Designing a minibinder against OsmC

The target was osmotically inducible protein OsmC from Bacillota, possibly a single domain of it.

Target sequence: MERKEVSLVFSGGFNGELIAPNGTCRIGAEKGTLAPYDMLFGALASCLYSTFLDVAEKKRINFDRVEMVVTGEKRDEIPATLKWVNVKAVVFNAEKELGLEQSFKLATEYCSIYETISKVAEMSYEINFEYEK

Starting binder sequence: NPVDIHDSSFRPRDGPRVQRVLLRMFAEDPGVSEDAFIASATRAVRAAYPGITEEDAFDLVAVLMVNSGISDEFKRRRQ

Backbone model:
């Protein structure tokens, strides 16, 4: 039932702005801008993290931060849809690794953006843990 | 294949039904705490799916609360 909407304005070539209820971002090829695949992969990682965080909070499991890297490859076809996408996450100073592994697994299963991309691409993920002072 | 929410106790086609139950429960008790809501919802899921474990029922409730916007509403109330 929930409808999603953003507004975009472009002028002067590939140069524009995405306008959302709580923020904006600049689109283009210059410093301070995002390209289409930056936004697609950023949306995927952000969705996964948001769900992961919410589940981890409900389980009362603390951690300091997460670093994520999303990679992928287009098919050798026309149109060149995504063949595969991989999400790597590193959780720092996890209180309880097994609970966070489960939280991330649940995120991949219930994140709508992950599921949306999975309709065309083979998806995989890795979660790892590091400890800092 | 290890038991998970999709394979053992919860089928994809059940998701919309369970989520509607959660939304109704939430609407019927607007002053409920998040912990009390999770406890009640987990109990309801276990009643509906007798083979589900407590852990799997909790996980299902948690993710459906996220998917439905119930989690966002509890966060809003904490502001």
């Amino acid at each position: 039932m929930e409808r999603k909407e953003v507004s975009l304005v472009f002028s002067g070539g590939f140069n524009g702005e995405l306008i959302a209820p709580n923020g904006t971002c600049r689109i283009g090829a210059e410093k301070g801008t995002l390209a289409p695949y930056d936004m697609l992969f950023g949306a995927l990682a952000s969705c996964l993290y948001s769900t992961f965080l919410d589940v981890a909070e409900k389980k009362r499991i603390n951690f300091d931060r997460v670093e994520m890297v999303v990679t992928g490859e287009k098919r050798d076809e026309i149109p060149a849809t995504l063949k595969w996408v991989n999400v790597k996450a590193v959780v720092f100073n996890a209180e309880k690794e097994l609970g966070l592994e489960q939280s991330f697994k649940l995120a991949t299963e219930y994140c709508s953006i992950y599921e949306t991309i999975s309709k065309v691409a083979e998806m995989s993920y890795e979660i790892n843990f590091e400890y800092e002072k | 294949n290890p038991v998970d929410i999709h394979d053992s106790s919860f089928r994809p086609r059940d998701g919309p039904r369970v989520q509607r139950v959660l939304l109704r429960m939430f609407a019927e008790d607007p002053g409920v705490s998040e912990d009390a809501f999770i406890a009640s919802a987990t109990r309801a899921v276990r009643a509906a799916y007798p083979g589900i474990t407590e852990e799997d029922a909790f996980d299902l409730v948690a993710v459906l609360m996220v998917n439905s916007g119930i989690s966002d509403e509890f966060k809003r109330r904490r502001q």

All structures and binding outcomes described here were predicted by computation rather than measured.

1. The first mutant changed binder aspartate 59 to lysine and valine 66 to histidine, both in helix 3. Asp59 had formed a salt bridge with target Lys59, hydrogen-bonded to Gln102 and touched Leu106, while Val66 had rested against target Thr51 and Asp54. The mutant ranked lower than the starting design, which remained the current lead. It could not be placed reliably on the target. A lysine facing target Lys59 may have turned attraction into repulsion, though this comparison could not separate the edits.

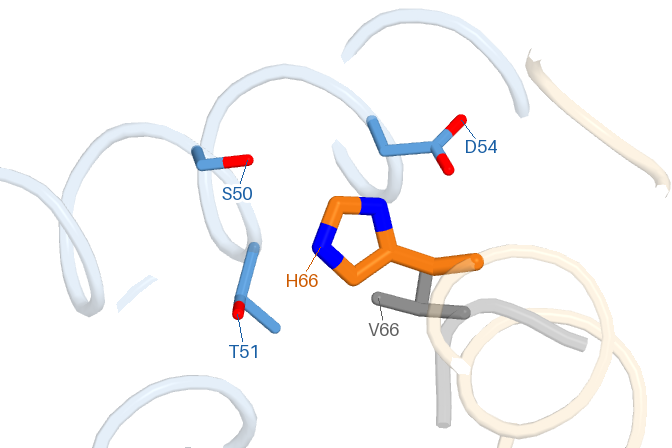
Valine 66 to histidine is shown with target Ser50, Thr51 and Asp54, with the old side chain gray, the new one orange and target residues blue. Dashes in these pictures mark polar contacts in a single prediction; the text goes by what most predictions agree on, which may be fewer bonds.

2. Binder isoleucine 5, a loop residue lying against target Tyr110, was changed to alanine. The edit was predicted to be tolerated, but brought no gain and was not kept. Ala5 made no lasting contact, suggesting that the isoleucine's packing had contributed little.

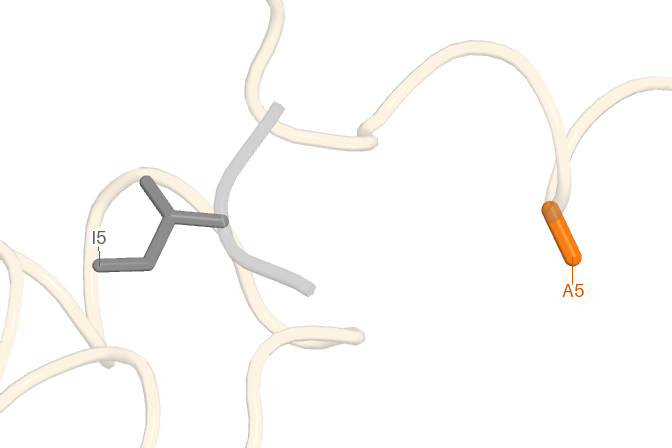
Isoleucine 5 to alanine is shown with the old binder laid onto the new pose.

3. This mutant changed binder glutamate 34 to arginine in helix 2 and alanine 62 to histidine in helix 3. Glu34 had formed a salt bridge with target Lys58, which Ala62 only grazed. Predicted binding was weaker, and no dependable pose emerged. Either positive charge near that lysine or crowding at position 62 could have been responsible.

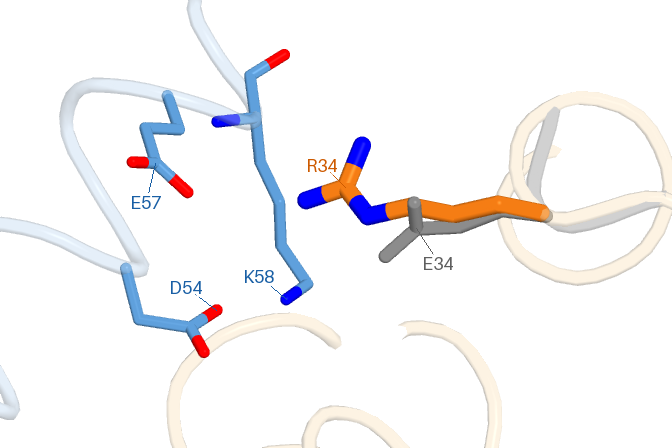
Glutamate 34 to arginine is shown with target Asp54, Glu57 and Lys58, with the mutant laid onto the earlier design's pose.

4. In binder helix 3, valine 63 was changed to tyrosine and asparagine 67 to histidine. Val63 had nestled against target Leu106 and Tyr110, and Asn67 had brushed the same tyrosine. Predicted affinity decreased. The binding geometry was uncertain, but the new rings may have been too bulky for this hydrophobic patch.

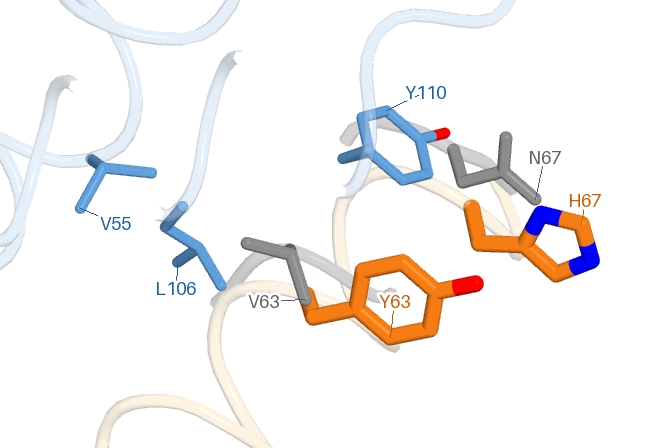
Valine 63 to tyrosine and asparagine 67 to histidine are shown with target Val55, Leu106 and Tyr110.

5. Three binder edits came together: isoleucine 5 to tryptophan, alanine 62 to leucine and, in helix 4, lysine 75 to isoleucine. Ile5 had touched target Tyr110, Ala62 had just reached target Lys58, and Lys75 had paired with target Asp54. The combination was predicted to be damaging and gave no trustworthy pose. Added bulk and the loss of a charge pair were both plausible causes.

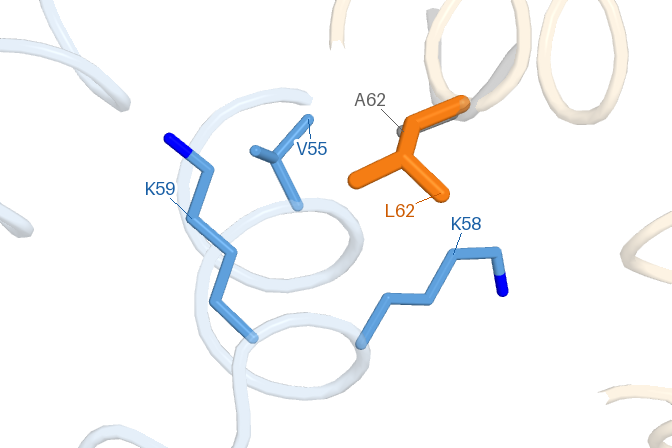
Alanine 62 to leucine is shown with target Val55, Lys58 and Lys59.

6. Binder glutamate 34 was changed to glutamine, phenylalanine 58 to tyrosine and methionine 65 to glutamine. All had engaged target Lys58, Glu34 by charge and the helix 3 residues by packing, with Phe58 also touching target Lys59. The mutant ranked lower, and its placement was unresolved. Lysine has a charged tip on a hydrocarbon stem, and these edits may have weakened interactions with both parts.

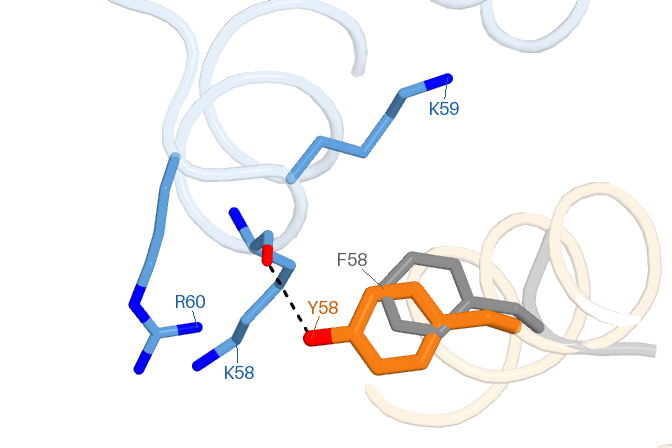
Phenylalanine 58 to tyrosine is shown with target Lys58, Lys59 and Arg60.

7. The binder edits were phenylalanine 10 to tyrosine in helix 1, with serine 71 to lysine and lysine 75 to tyrosine in helix 4. Phe10 had skimmed target Tyr110, Ser71 had hydrogen-bonded to target Asp54 and Lys58, and Lys75 had formed a salt bridge with that aspartate. Predicted binding was weaker. No reliable complex emerged, possibly because the polar contacts of helix 4 were disrupted.

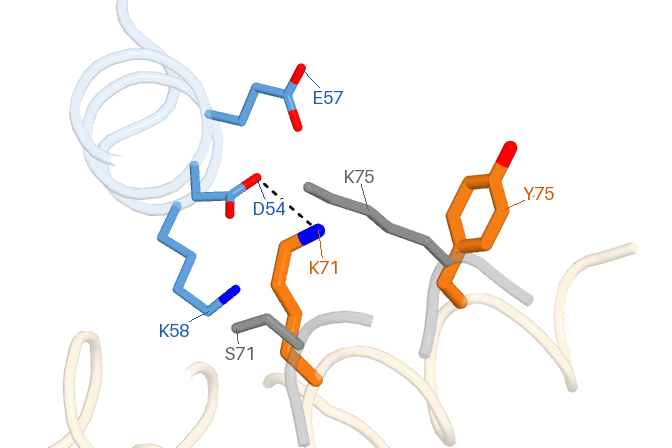
Serine 71 to lysine and lysine 75 to tyrosine are shown with target Asp54, Glu57 and Lys58.

8. Binder aspartate 35, in helix 2, was changed to glutamine, and alanine 62 to glutamate. Asp35 had formed a salt bridge with target Arg60, while Ala62 had lightly touched target Lys58. Predicted affinity decreased, and the pose was uncertain. A glutamate might seem suited to the nearby target lysines, but any attraction was apparently outweighed by its size or by the accompanying edit.

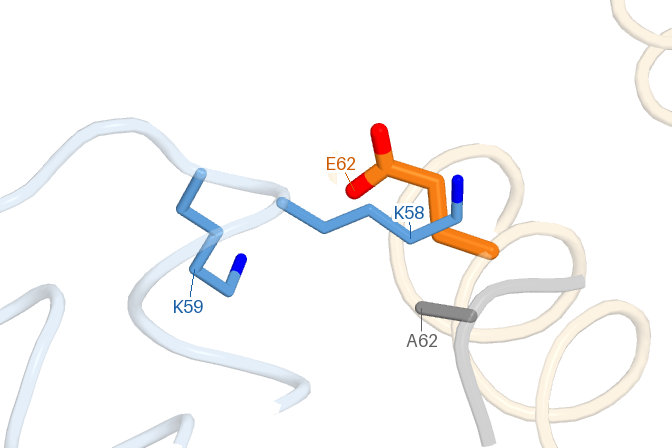
Alanine 62 to glutamate is shown with target Lys58 and Lys59.

9. Binder aspartate 35, the partner of target Arg60, was changed to serine alone. The mutant ranked about level with the current lead and was not adopted. Ser35 had no persistent contact, so the salt bridge appeared dispensable. This pointed toward Glu62 as the problem in mutant 8, although glutamine at position 35 need not behave like serine.

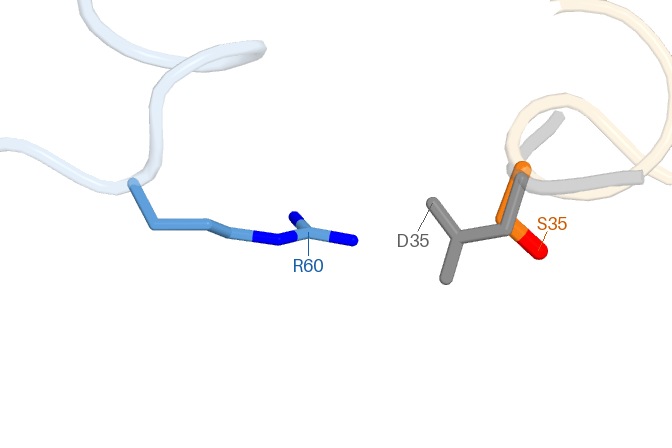
Aspartate 35 to serine is shown with target Arg60.

10. This mutant changed binder aspartate 59 to isoleucine and arginine 78 to glycine. Asp59 had contacted target Lys59, Gln102 and Leu106, whereas Arg78, in a loop, had no regular partner. The pair was predicted to be damaging and left the binding mode undefined. As in mutant 1, losing the carboxylate at position 59 was a likely cause, though the glycine could also have contributed.

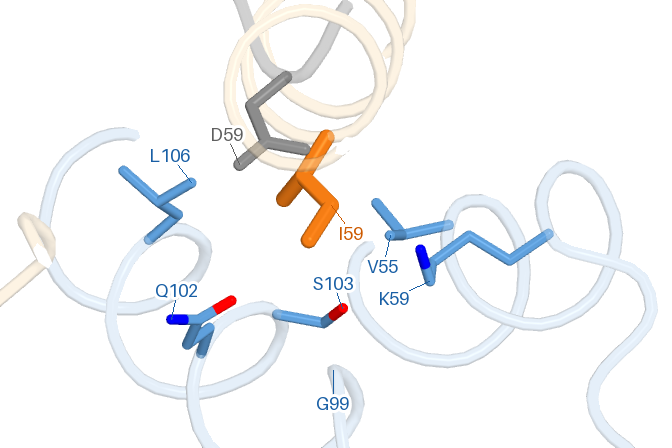
Aspartate 59 to isoleucine is shown with target residues including Lys59, Gln102 and Leu106.

11. Binder valine 66, which had rested against target Thr51 and Asp54, was changed to histidine alone. Predicted affinity increased, and this mutant became the current lead. His66 both packed against and hydrogen-bonded to target Ser50, Thr51 and Asp54. Elsewhere, binder Leu60 gained packing with target Tyr110 and binder Asn67 bonded to that residue's backbone, while binder Lys75 lost its salt bridge. Histidine's ring can donate and accept hydrogen bonds, which probably suited this polar patch better than valine. The result also implicated the edit at position 59 in mutant 1, where it had apparently masked a useful change.

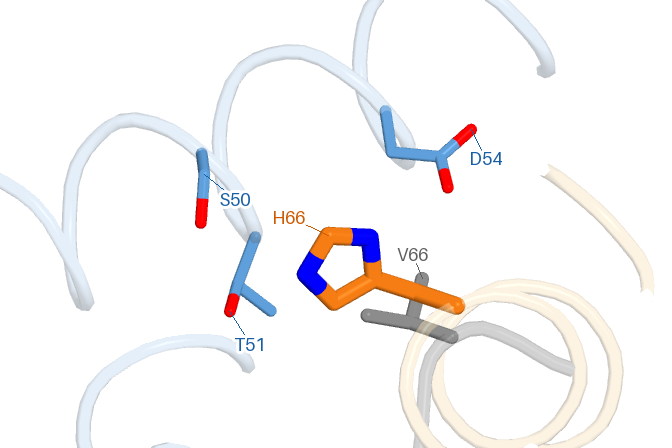
Valine 66 to histidine is shown with target Ser50, Thr51 and Asp54.

12. Binder glutamate 34 was changed to methionine, tyrosine 49 to methionine and serine 71 to aspartate. Glu34 had paired with target Lys58, Ser71 had bonded to target Asp54 and Lys58, and the loop residue Tyr49 had no stable contact. The mutant ranked far higher, and all three edits passed into the current lead. Neither methionine engaged the target consistently. Asp71 formed a salt bridge with target Lys58 while lying against the like-charged Asp54. The backbone of binder Ile5 also gained a hydrogen bond to target Tyr110, and binder His6 bonded to target Lys105 and Glu109. The relocated salt bridge and new loop contacts may have outweighed the repulsion, but no edit could be credited individually.

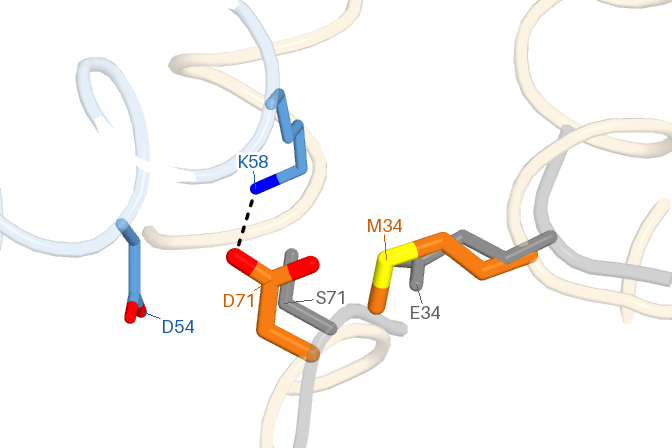
Serine 71 to aspartate and glutamate 34 to methionine are shown with target Asp54 and Lys58.

13. The binder edits were phenylalanine 58 to valine and lysine 75 to tyrosine. In the current lead, Phe58 lay against target Lys58, and Lys75 again paired with target Asp54. Predicted binding was far weaker, with no credible pose. Reduced hydrophobic cover of the target lysine, the lost salt bridge or both may have been responsible.

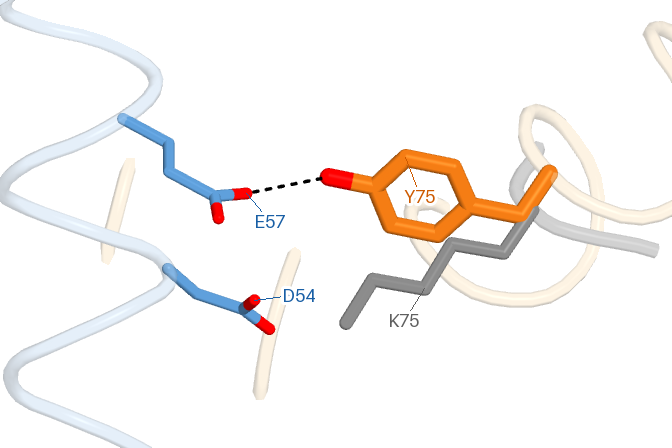
Lysine 75 to tyrosine is shown with target Asp54 and Glu57.

14. Binder leucine 23, a helix 1 residue without sustained target contact, was changed to arginine. Predicted affinity was essentially unchanged, and the current lead stayed in place. Arg23 found no steady partner either, consistent with a position outside the interface.

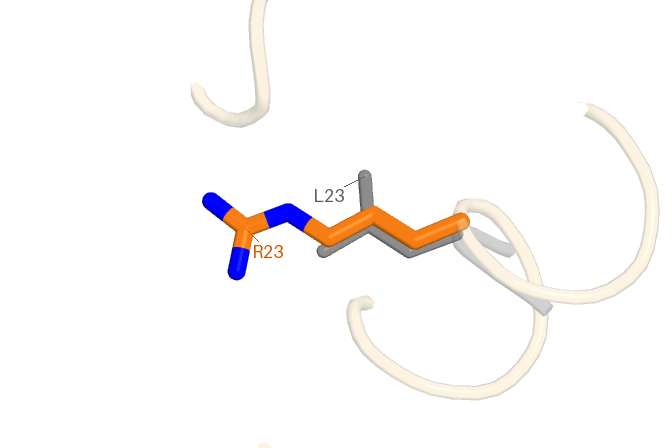
Leucine 23 to arginine is shown, with no target residue close enough to draw.

15. Binder proline 12 to lysine was combined with leucine 23 to arginine. Neither original residue, both in helix 1, had held a target contact. The pair was predicted to be advantageous and was carried into the current lead. Arg23 still lacked a partner, and Lys12 sat near the like-charged target Lys119, so the contacts did not explain the gain. Since Arg23 alone had been neutral, the edit at position 12 probably mattered more, perhaps because removing proline eased the helical backbone.

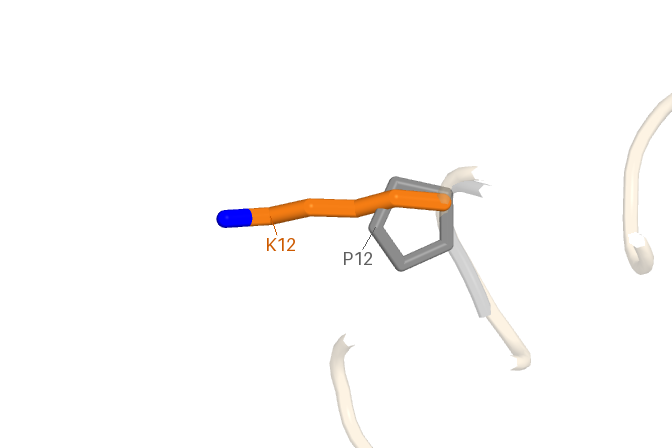
Proline 12 to lysine is shown, with no target residue close enough to draw.

16. Binder histidine 6 was changed to asparagine, alanine 62 to tryptophan and histidine 66 to phenylalanine. His6 had bonded to target Lys105 and Glu109, and His66 to target Ser50, Thr51 and Asp54. Ala62 had fitted against target Val55 and Lys58, its backbone bonding to the lysine. Predicted affinity decreased sharply, and the binder could not be positioned with confidence. Phenylalanine could not supply histidine's hydrogen bonds and tryptophan probably crowded a tight site, but each edit's share was unknown.

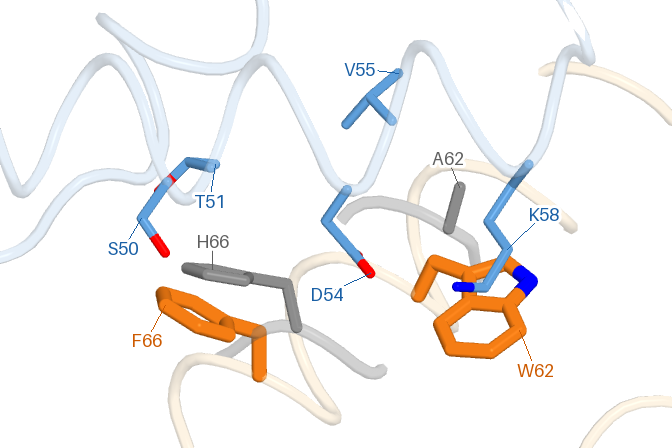
Histidine 66 to phenylalanine and alanine 62 to tryptophan are shown with target Ser50, Thr51, Asp54, Val55 and Lys58.

17. This mutant changed binder serine 40 to alanine and aspartate 71 back to serine. Ser40, in helix 2, had no consistent contact, while Asp71 had touched target Asp54 and formed a salt bridge with target Lys58. The mutant ranked lower. Ala40 stayed out of steady contact, Ser71 hydrogen-bonded to target Asp54 and Lys58, and binder Ala62 lost its backbone bond to that lysine. This suggested that a charged partner suited the lysine better than a hydroxyl, although an effect of Ala40 was not excluded.

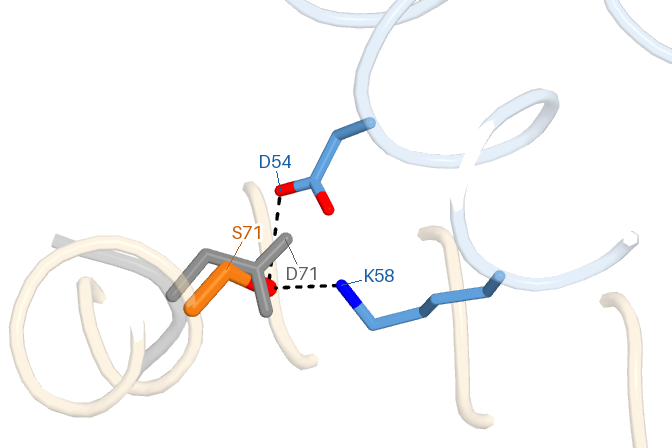
Aspartate 71 to serine is shown with target Asp54 and Lys58.

18. Binder isoleucine 52 was changed to leucine, histidine 66 to isoleucine and aspartate 71 to serine. Ile52, in a loop, had no lasting contact, His66 had bonded to target Ser50, Thr51 and Asp54, and Asp71 had paired with target Lys58. Predicted binding was far weaker. Leu52 remained unengaged, Ile66 only packed against target Thr51 and Asp54, and Ser71 bonded to target Asp54 and Lys58. Binder Ala62 and Val63 lost contact with target Val55, and binder Asn67 lost its bond to target Tyr110. New contacts from binder His6 to target Lys105 and binder Glu55 to target Gln102 evidently did not compensate. The drop exceeded that of mutant 17, suggesting an additional cost from losing the histidine.

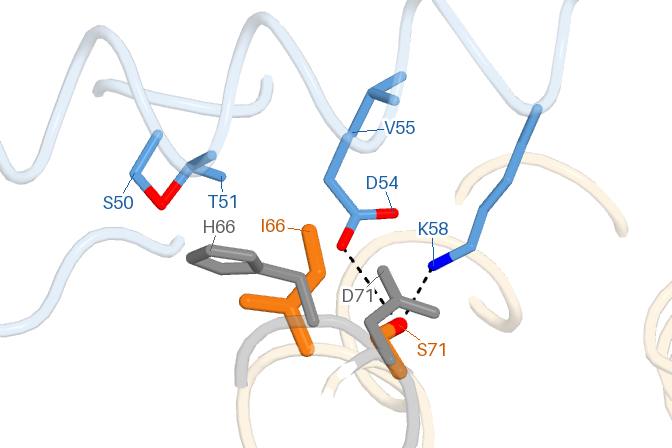
Histidine 66 to isoleucine and aspartate 71 to serine are shown with target Ser50, Thr51, Asp54, Val55 and Lys58.

The best design overall was mutant 15, which ranked far higher than the start and had a confidently predicted interface. Its new residues were Lys12, Arg23, Met34, Met49, His66 and Asp71.

Final binder sequence: NPVDIHDSSFRKRDGPRVQRVLRRMFAEDPGVSMDAFIASATRAVRAAMPGITEEDAFDLVAVLMHNSGIDDEFKRRRQ

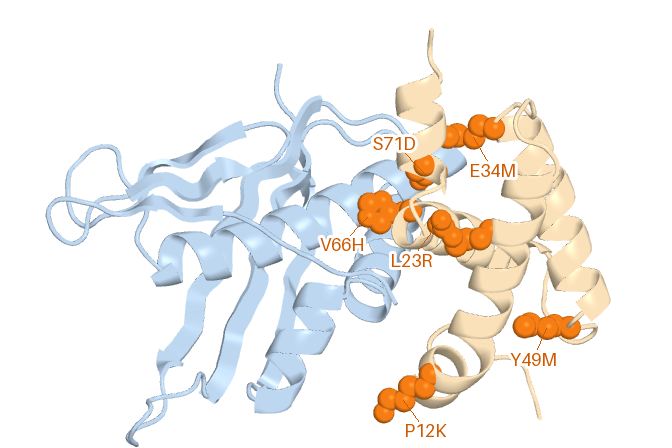
The whole final complex is shown with the target pale blue, the binder pale orange and side chains that differ from the start as orange spheres.

The predictions favored an interface carried by binder helix 3 and supported by helix 4. The clearest preference was for histidine at binder position 66, hydrogen-bonding to target Ser50, Thr51 and Asp54. Combined edits also supported aspartates at binder positions 71 and 59, facing target Lys58 and Lys59 respectively. More tentatively, they favored keeping the binder's small Ala62, its compact hydrophobic Val63, its aromatic Phe58 against the target lysines, and its positive Lys75 opposite target Asp54. Lysine in place of proline at binder position 12 was favored alongside Arg23, for uncertain reasons.

The changes to avoid, each seen only in combination, were nonpolar replacements for binder His66, larger side chains at positions 62 and 63, replacement of Phe58, and loss of the charges at positions 59, 71 and 75. By contrast, the starting binder's Ile5 and Asp35 could be trimmed at little predicted cost, so not every modelled contact was one this target appeared to need.